Substitutions in a minibinder against a DUF1858 domain-containing protein

The target is a DUF1858 domain-containing protein from an Anaerolineales bacterium.

Target sequence: MSDLEDKTGGQMPIRTALTELTIEELFTRWPQTAVVFHQHNMACVGCAVAGFYTVTEAVNVYGLSLNHFLDELVAVIDQG

Starting binder: SLERRIERIFEEHKRILEELERRAKGSSREAREMVRLMKRQRRVMYRVFMSLARKARGNESEMRLVRDMLRFYVRKFRENVDFVERLINQ

Predicted complex (target, then binder):
């Protein structure tokens, strides 16, 4: 299901790829990731400009830990 | 059902955006661009909510979560509409 499961021979490229996606691209590919944003009360679920922000940018705007947020994204993607 | 409710909400939002688009034609570039972005967002979020609702079938706690997310989205959509209306009225 996830295009990130085996795109590389290592762990780092999946997390790197996630950081570079726009929120629109992330939600389009893995709709279930919207749950993570909602759980952090991030406005991205309803923000019309979210399509321009990367995951990293949104995390920074909300003052969250990028590594922790990525752990949550990977968990939801792996569960399908 | 939740899926039917999502369909009704997104159809209503489509009609609202079509009206805003018509009203924005004679307005600022900012107003027209915001409507364009909202239409793009609607398309993505429709797919998100339908996907989440399908996966939540038969699981009440997941159904409640999707309903909460939908309520949040509807509130934000109204706020965005109000913002566009202010731009149009400038």
């Amino acid at each position: 299901m996830s295009d990130l499961e085996d795109k590389t021979g290592g762990q780092m490229p999946i997390r790197t790829a996630l950081t570079e996606l726009t929120i629109e691209e992330l939600f389009t590919r893995w709709p279930q990731t919207a749950v993570v944003f909602h759980q952090h009360n991030m406005a991205c679920v309803g923000c019309a400009v979210a399509g321009f922000y990367t995951v990293t940018e949104a995390v920074n705007v909300y003052g969250l830990s990028l590594n922790h947020f990525l752990d949550e994204l990977v968990a939801v993607i792996d569960q399908g | 059902s939740l899926e039917r409710r999502i369909e009704r909400i997104f159809e209503e939002h489509k009609r609202i955006l079509e009206e805003l688009e018509r009203r924005a034609k004679g307005s600022s570039r900012e107003a027209r661009e915001m409507v364009r972005l909202m239409k793009r967002q609607r398309r993505v979020m429709y797919r998100v909510f339908m996907s989440l609702a399908r996966k939540a079938r038969g699981n009440e706690s997941e159904m409640r979560l999707v309903r909460d997310m939908l309520r949040f989205y509807v509130r934000k959509f109204r706020e965005n509409v109000d913002f566009v209306e202010r731009l149009i009225n400038q």

Every structure and effect described here is a computed prediction, and none rests on a binding measurement.

1. Arg40Leu/Lys55Asn is made on the starting binder, which is the reference until a candidate betters it. Binder Arg40 forms a salt bridge with target Glu24, and Lys55 hydrogen-bonds to the backbone of target Gly80. Predicted binding is greatly reduced, and the reference stays. Neither new residue holds a steady contact. Leucine cannot pair with a carboxylate and asparagine has less reach than lysine, so either may contribute.

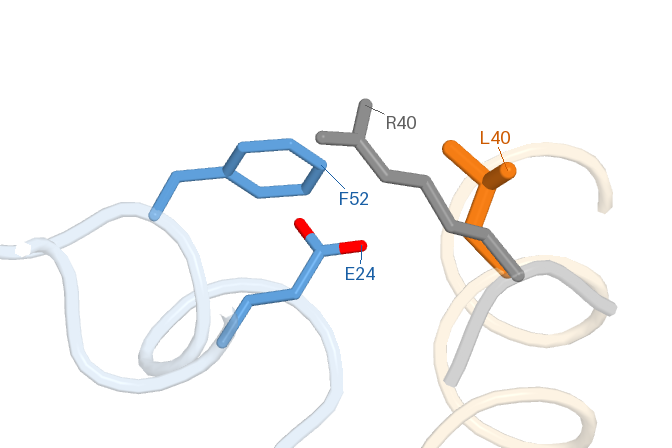
Arg40Leu near target Glu24 and Phe52, with the old side chain gray, the new one orange and target residues blue. Each close-up shows one of several predicted models, with close polar atoms joined by dashes; only those that persist from model to model count as bonds in the text.

2. Val48Trp/Phe72Met alters both contacting helices of the binder. Val48, on helix 2, rests against target Phe27 and Pro31, while Phe72, on helix 3, covers target His38, Ala43 and Val45. The candidate is predicted to bind far worse and is dropped. It cannot be placed on the target with confidence. Tryptophan may be too large for valine's space, though no reliable contacts confirm this.

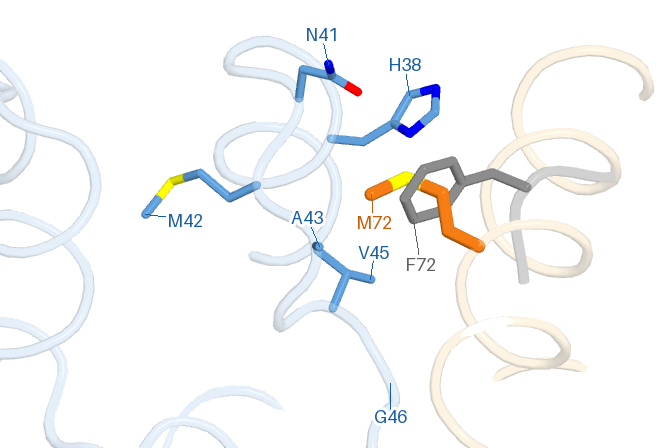
Phe72Met with target His38, Ala43, Val45 and neighbors.

3. Arg36Lys/Met69Ser replaces an arginine with no lasting target contact and a methionine lying across target Ala34, Val35 and His38. A large predicted loss leaves the reference in place. The binding position becomes uncertain. Met69Ser is the likelier cause, since a small polar side chain cannot cover that largely nonpolar helix surface.

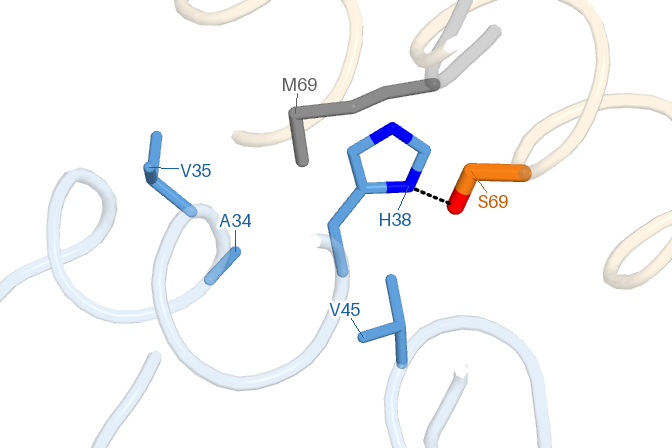
Met69Ser with target Ala34, Val35, His38 and Val45.

4. In Val48Gly/Phe72Leu, the binder gives up the valine against target Phe27 and Pro31 and the ring over target His38, Ala43 and Val45. Predicted binding falls sharply, and the pair is discarded. The binder docks differently, with Gly48 grazing target Ala48 and Val49 and Leu72 meeting target Tyr53 and Glu57. Glycine removes a hydrophobic contact and tends to destabilize helices, which may help unseat the original arrangement.

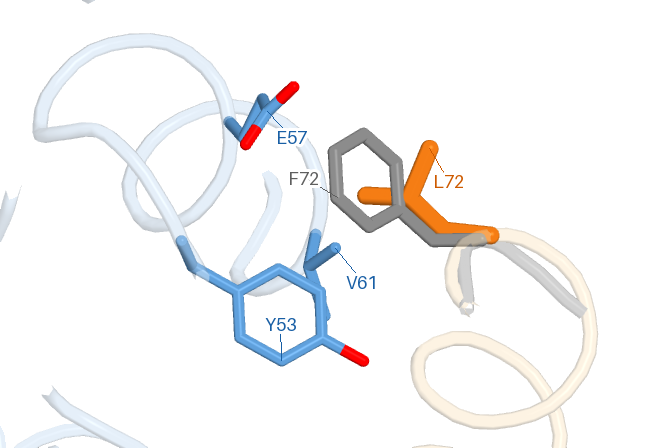
Phe72Leu with target Tyr53, Glu57 and Val61, the old binder overlaid on the new pose.

5. Asp68Thr/Met69Trp changes adjacent binder residues. Asp68 only brushes target His38, whereas Met69 contacts it along with target Ala34 and Val35. The result is a large predicted loss, so the reference holds. No dependable complex emerges. A rigid indole may fit this surface less readily than flexible methionine, but the threonine's share is unknown.

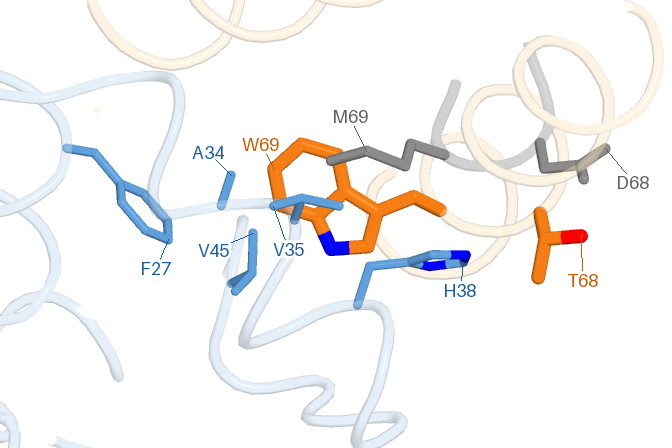
Met69Trp and Asp68Thr with target Phe27, Ala34, Val35, His38 and Val45.

6. Leu37Tyr/Phe72Glu replaces the leucine against target Phe52 and the phenylalanine over target His38, Ala43 and Val45. Predicted binding is reduced, and neither is kept. Tyr37 contacts target Ala48, Gly51 and Phe52, hydrogen-bonding to the backbone of the first two. Glu72 hydrogen-bonds to target His38 but leaves Ala43 and Val45, and binder Gln41 loses target Ala48. A charge beside a nonpolar patch may cost more than the new bonds return.

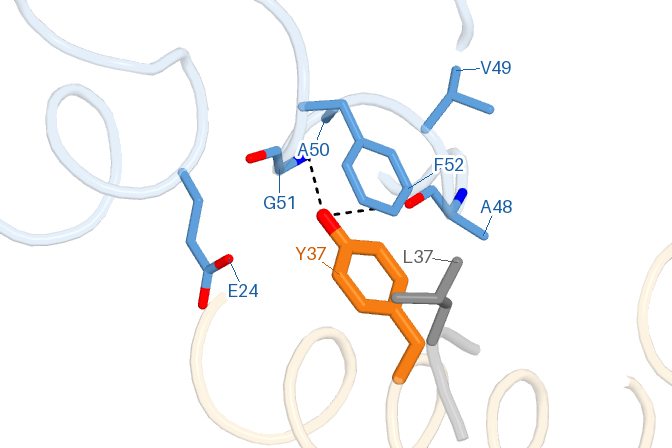
Leu37Tyr with target Ala48, Gly51, Phe52 and neighbors.

7. Next is Leu37Met/Lys76Tyr, where binder Leu37 touches target Phe52 and Lys76 lies against target Gly46. This candidate is predicted to bind worse and is set aside. Met37 adds target Val49 and Tyr76 adds target Ala43, while binder Phe72 slips off target Val45. The tyrosine may crowd Phe72, one helical turn away, although the contacts do not clearly explain the loss.

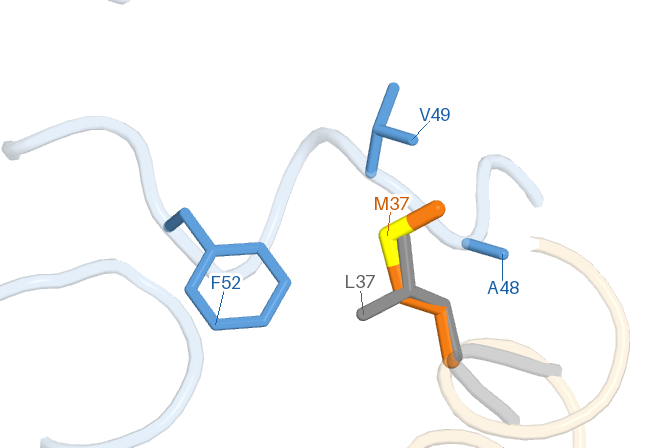
Leu37Met with target Ala48, Val49 and Phe52.

8. Leu37Phe/Lys76Ala revisits the same binder residues, which meet target Phe52 and Gly46 respectively. Predicted binding is much reduced, and the reference stands. Phe37 reaches target Ala48 as well as Phe52, but Ala76 scarcely meets Gly46. Binder Gln41, Leu52 and Phe72 lose target Ala48, Val35 and Val45, respectively. Such scattered losses suggest that the helices sit less snugly, whichever substitution is responsible.

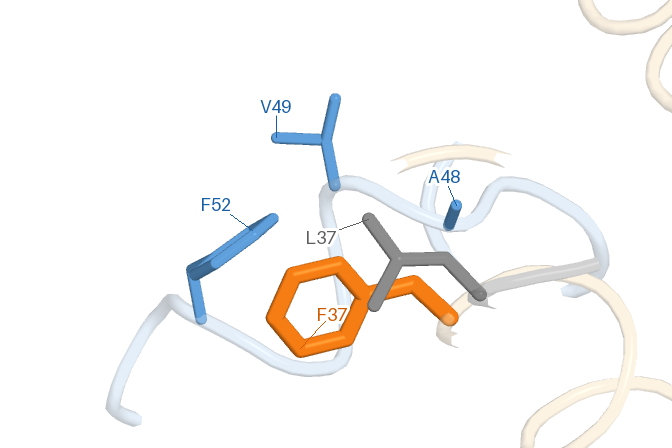
Leu37Phe with target Ala48, Val49 and Phe52.

9. Gln41His/Phe72Ser changes the ring over target His38, Ala43 and Val45, together with a glutamine that touches target Gly46 and Ala48 and hydrogen-bonds to the backbone of Gly46 and Cys47. A predicted loss follows, and the reference remains. His41 keeps the Cys47 bond and the Ala48 contact but leaves Gly46. Ser72 hardly reaches target His38, so thinner coverage on both sides of target Val45 is a plausible cause.

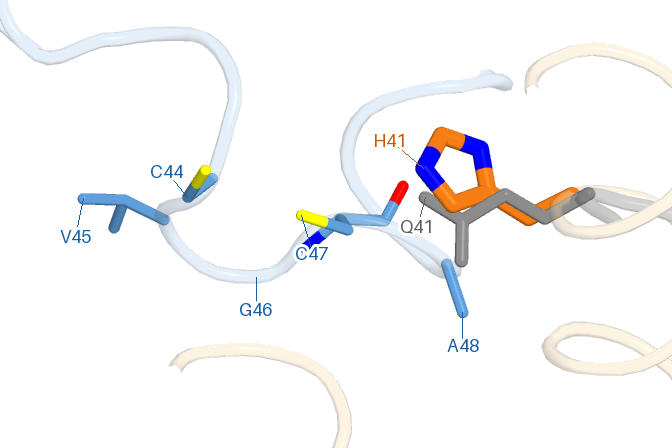
Gln41His with target Cys44 through Ala48.

10. Asp68Ser/Phe72Gln acts around target His38, which binder Asp68 skims and Phe72 covers along with target Ala43 and Val45. The candidate is predicted to bind much worse and is not retained. Both new residues hydrogen-bond to His38, and Gln72 still touches Ala43 but not Val45. These bonds may offer little over the ones the same polar groups make with water.

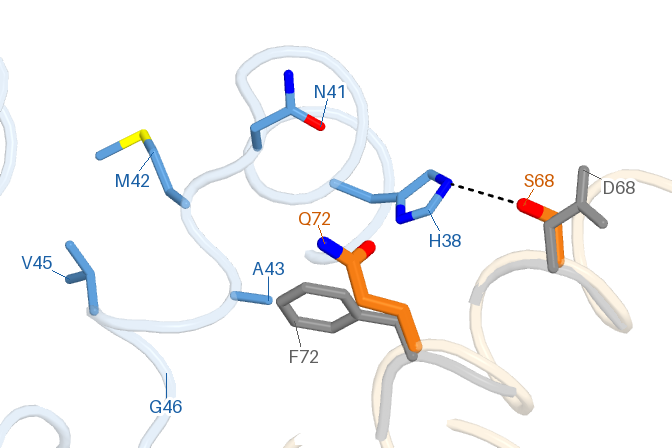
Phe72Gln and Asp68Ser with target His38, Ala43, Val45 and neighbors.

11. Gln41His/Phe72His again replaces the glutamine bonded to the backbone of target Gly46 and Cys47 and the phenylalanine over target His38, Ala43 and Val45. Predicted binding is essentially unchanged, so the reference is kept. His41 lies along target Gly46 to Ala48 and bonds to the Gly46 backbone. His72 contacts target His38 and Val45 and bonds to the Val45 backbone, while binder Asp68 gains a hydrogen bond to His38. Only position 72 differs from candidate 9, so histidine outperforms serine in this setting, probably by preserving more of the contact.

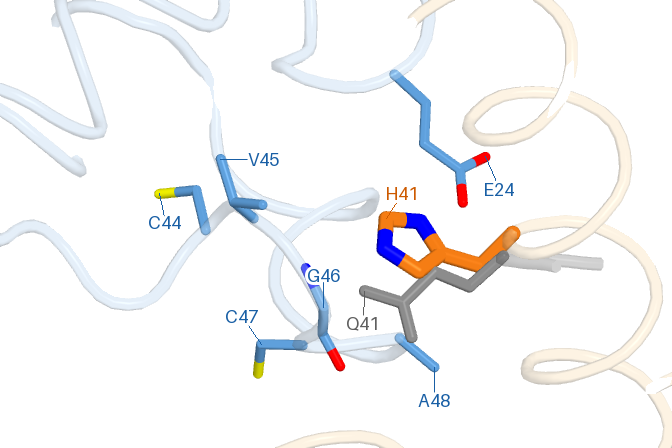
Gln41His with target Glu24 and Cys44 through Ala48.

12. Gln41Phe/Asn80Gln changes two binder amides that hydrogen-bond to the backbone of target Gly46, with Gln41 also bonding to Cys47. Predicted binding is improved, and this candidate becomes the reference. Phe41 gives up those bonds and spreads across target Val45 to Ala48. The longer Gln80 bonds to the backbone of both Gly46 and Ala48. Binder Met34 gains target Val49, while binder Tyr73 leaves target Val45. Small side chains seem to leave this stretch open to both a flat ring and a backbone-seeking amide, though their shares cannot be separated.

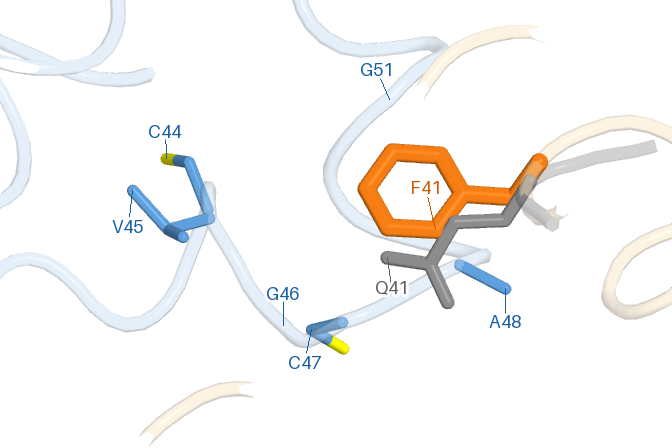
Gln41Phe with target Cys44 through Ala48 and Gly51.

13. Asp68Glu/Met69Ile lengthens the binder acid near target His38 and replaces the methionine on target Ala34, Val35 and His38. There is a large predicted loss, and candidate 12 remains the reference. Glu68 hydrogen-bonds to His38, while Ile69 retains Val35 and His38 but misses Ala34. Together with the serine and tryptophan results, this suggests that methionine's slender reach matters, although each was tested with another substitution.

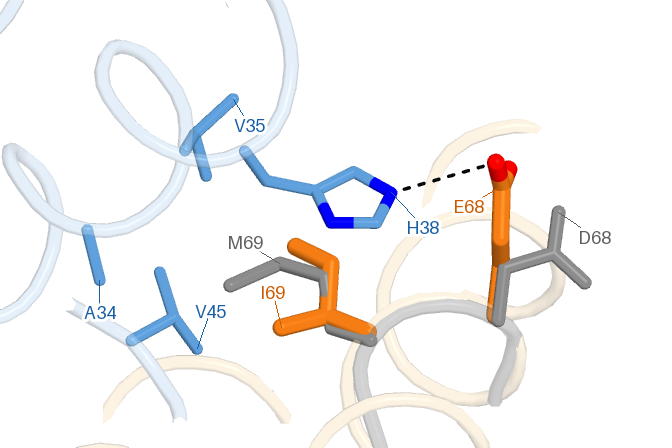
Met69Ile and Asp68Glu with target Ala34, Val35, His38 and Val45.

14. Phe41Glu/Phe72Ser removes the binder rings over target Val45 to Ala48 and over target His38, Ala43 and Val45. Predicted binding drops steeply, and both substitutions are rejected. Glu41 meets only Gly46, bonding to its backbone, and Ser72 just grazes His38. Binder Asp68 gains a bond to His38, but Met34, Arg40 and Lys76 lose target Val49, Phe52 and Gly46, respectively. Stripping hydrophobic cover from both helices probably loosens the whole interface.

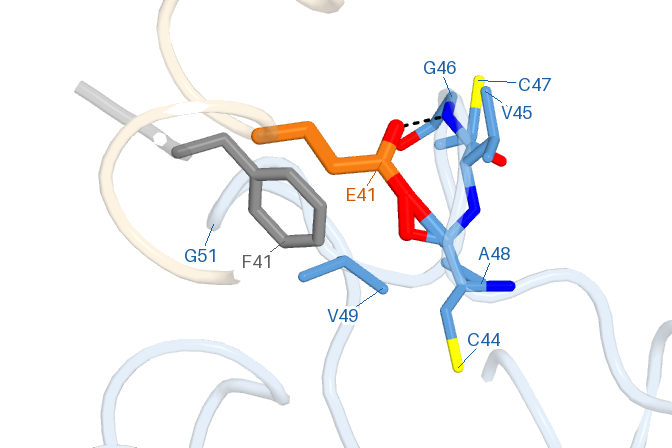
Phe41Glu with target Cys44 through Val49 and Gly51.

15. Arg54Glu/Phe72Thr reverses a binder charge that has no stable target partner and shrinks the residue over target His38, Ala43 and Val45. Predicted binding is about the same, and the reference is not replaced. Glu54 remains out of contact, and Thr72 has only a glancing contact with His38. The contacts do not explain this tolerance. Phe41 and Gln80 may make the ring at 72 dispensable, or the charge change may offset its loss.

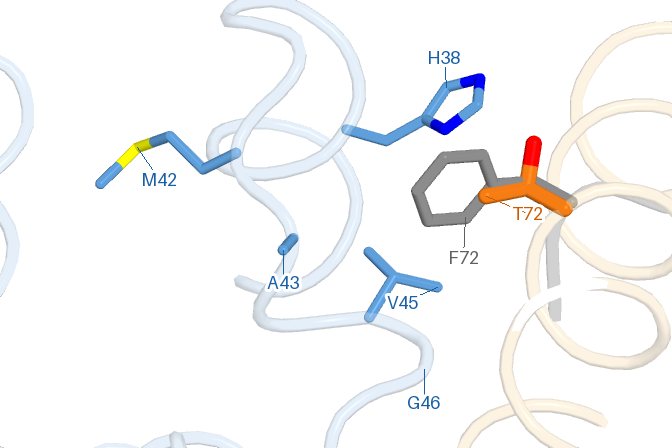
Phe72Thr with target His38, Met42, Ala43, Val45 and Gly46.

16. Leu37Asn/Leu52Met replaces the binder leucines that meet target Phe52 and target Gln32 and Val35, respectively. The candidate is predicted to bind far worse and goes no further. Asn37 still touches Phe52, but Met52 keeps only a faint contact with Val35. Binder Val44 gains target Phe27, whereas Met34 loses target Val49, Phe41 loses target Val45, and Gln80 loses its bond to target Gly46. Weaker hydrophobic contact at both ends of helix 2 may let it shift.

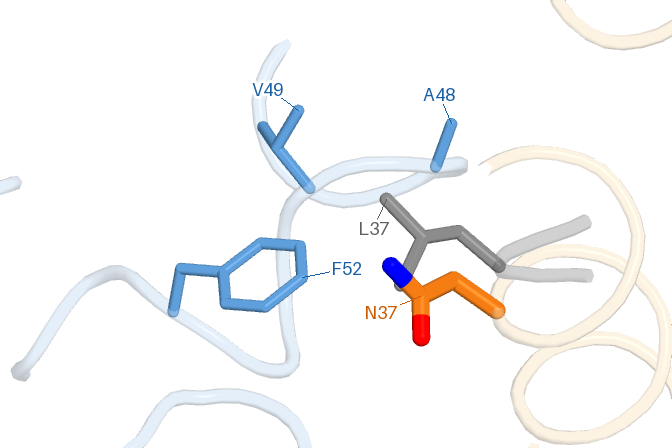
Leu37Asn with target Ala48, Val49 and Phe52.

17. Phe41Trp/Ser51Tyr enlarges the binder ring over target Val45 to Ala48 and the serine beside target Pro31. The pair brings a predicted gain and becomes the reference. Trp41 contacts target Glu24, Phe27, Cys47, Ala48 and Gly51 and hydrogen-bonds to the Val45 backbone. Tyr51 rests on target Pro31 and Gln32 and bonds to the backbone of target Gly80. Each combines a broad ring with a hydrogen-bonding group, so either or both could account for the gain.

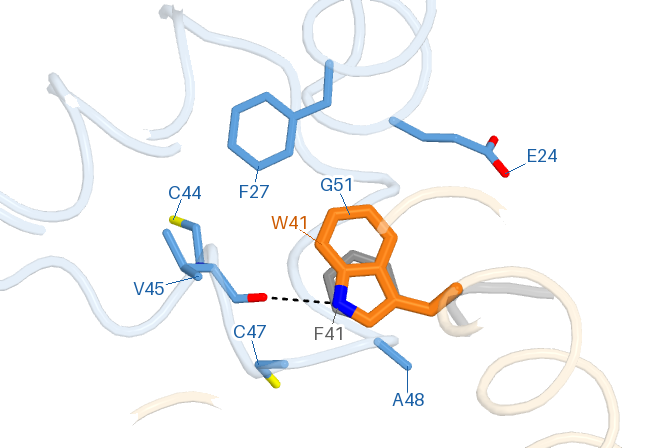
Phe41Trp with target Glu24, Phe27, Val45, Cys47, Ala48, Gly51 and neighboring Cys44.

18. Leu37Ile/Lys76Asn changes the binder residues against target Phe52 and Gly46. Predicted binding is effectively unchanged, and the substitutions are not carried forward. Ile37 touches target Ala48, Val49 and Phe52, and Asn76 stays on Gly46, while binder Arg40 loses target Phe52. Both replacements preserve the original contact without added bulk, which may be why they are tolerated.

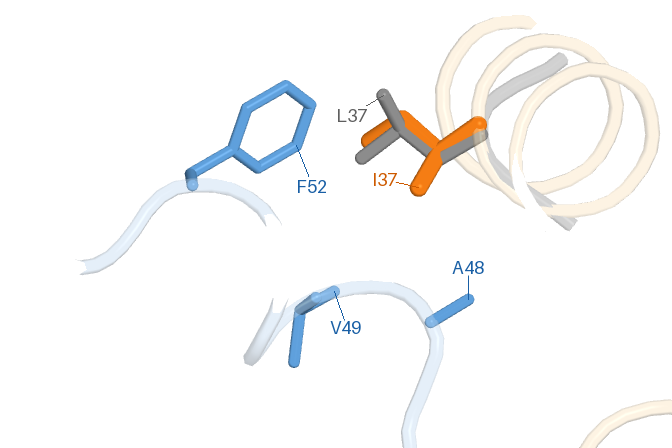
Leu37Ile with target Ala48, Val49 and Phe52.

Candidate 17 is the best design overall. It differs from the start by Gln41Trp/Ser51Tyr/Asn80Gln, has a confidently modelled interface and is predicted to bind far better.

Final binder: SLERRIERIFEEHKRILEELERRAKGSSREAREMVRLMKRWRRVMYRVFMYLARKARGNESEMRLVRDMLRFYVRKFREQVDFVERLINQ

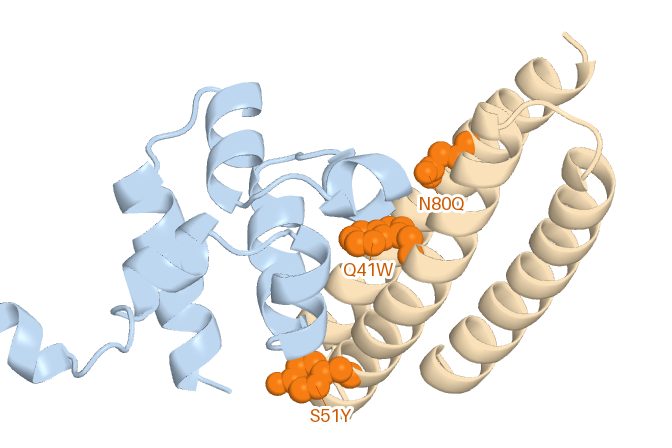
The final complex, with the target pale blue, the binder pale orange and the side chains that differ from the start as orange spheres.

The predictions favor broad nonpolar cover combined with hydrogen bonds to the target backbone. Around target Val45 to Ala48, that means a large aromatic at binder position 41, with tryptophan in the best design, and glutamine at 80. Tyrosine at 51 applies the same chemistry to target Pro31 and Gly80. These residues arrive in pairs, so their individual worth is uncertain.

The modelled interface also rests on compact Val48 against target Phe27 and Pro31, flexible Met69 across target Ala34, Val35 and His38, leucine at 52 against target Val35, and Arg40 paired with target Glu24. Binder Val44, Met45 and Leu65 add hydrophobic contact but are untested. Position 37 appears to suit leucine or isoleucine, and 76 lysine or asparagine. Phenylalanine is retained at 72, though histidine and threonine each appear in a candidate with no predicted loss.

With the caution that every substitution is tested alongside another, the predictions argue against glycine or tryptophan at 48, replacing Met69, acids at 41 or 72, and giving up hydrophobic cover for hydrogen bonds to target His38.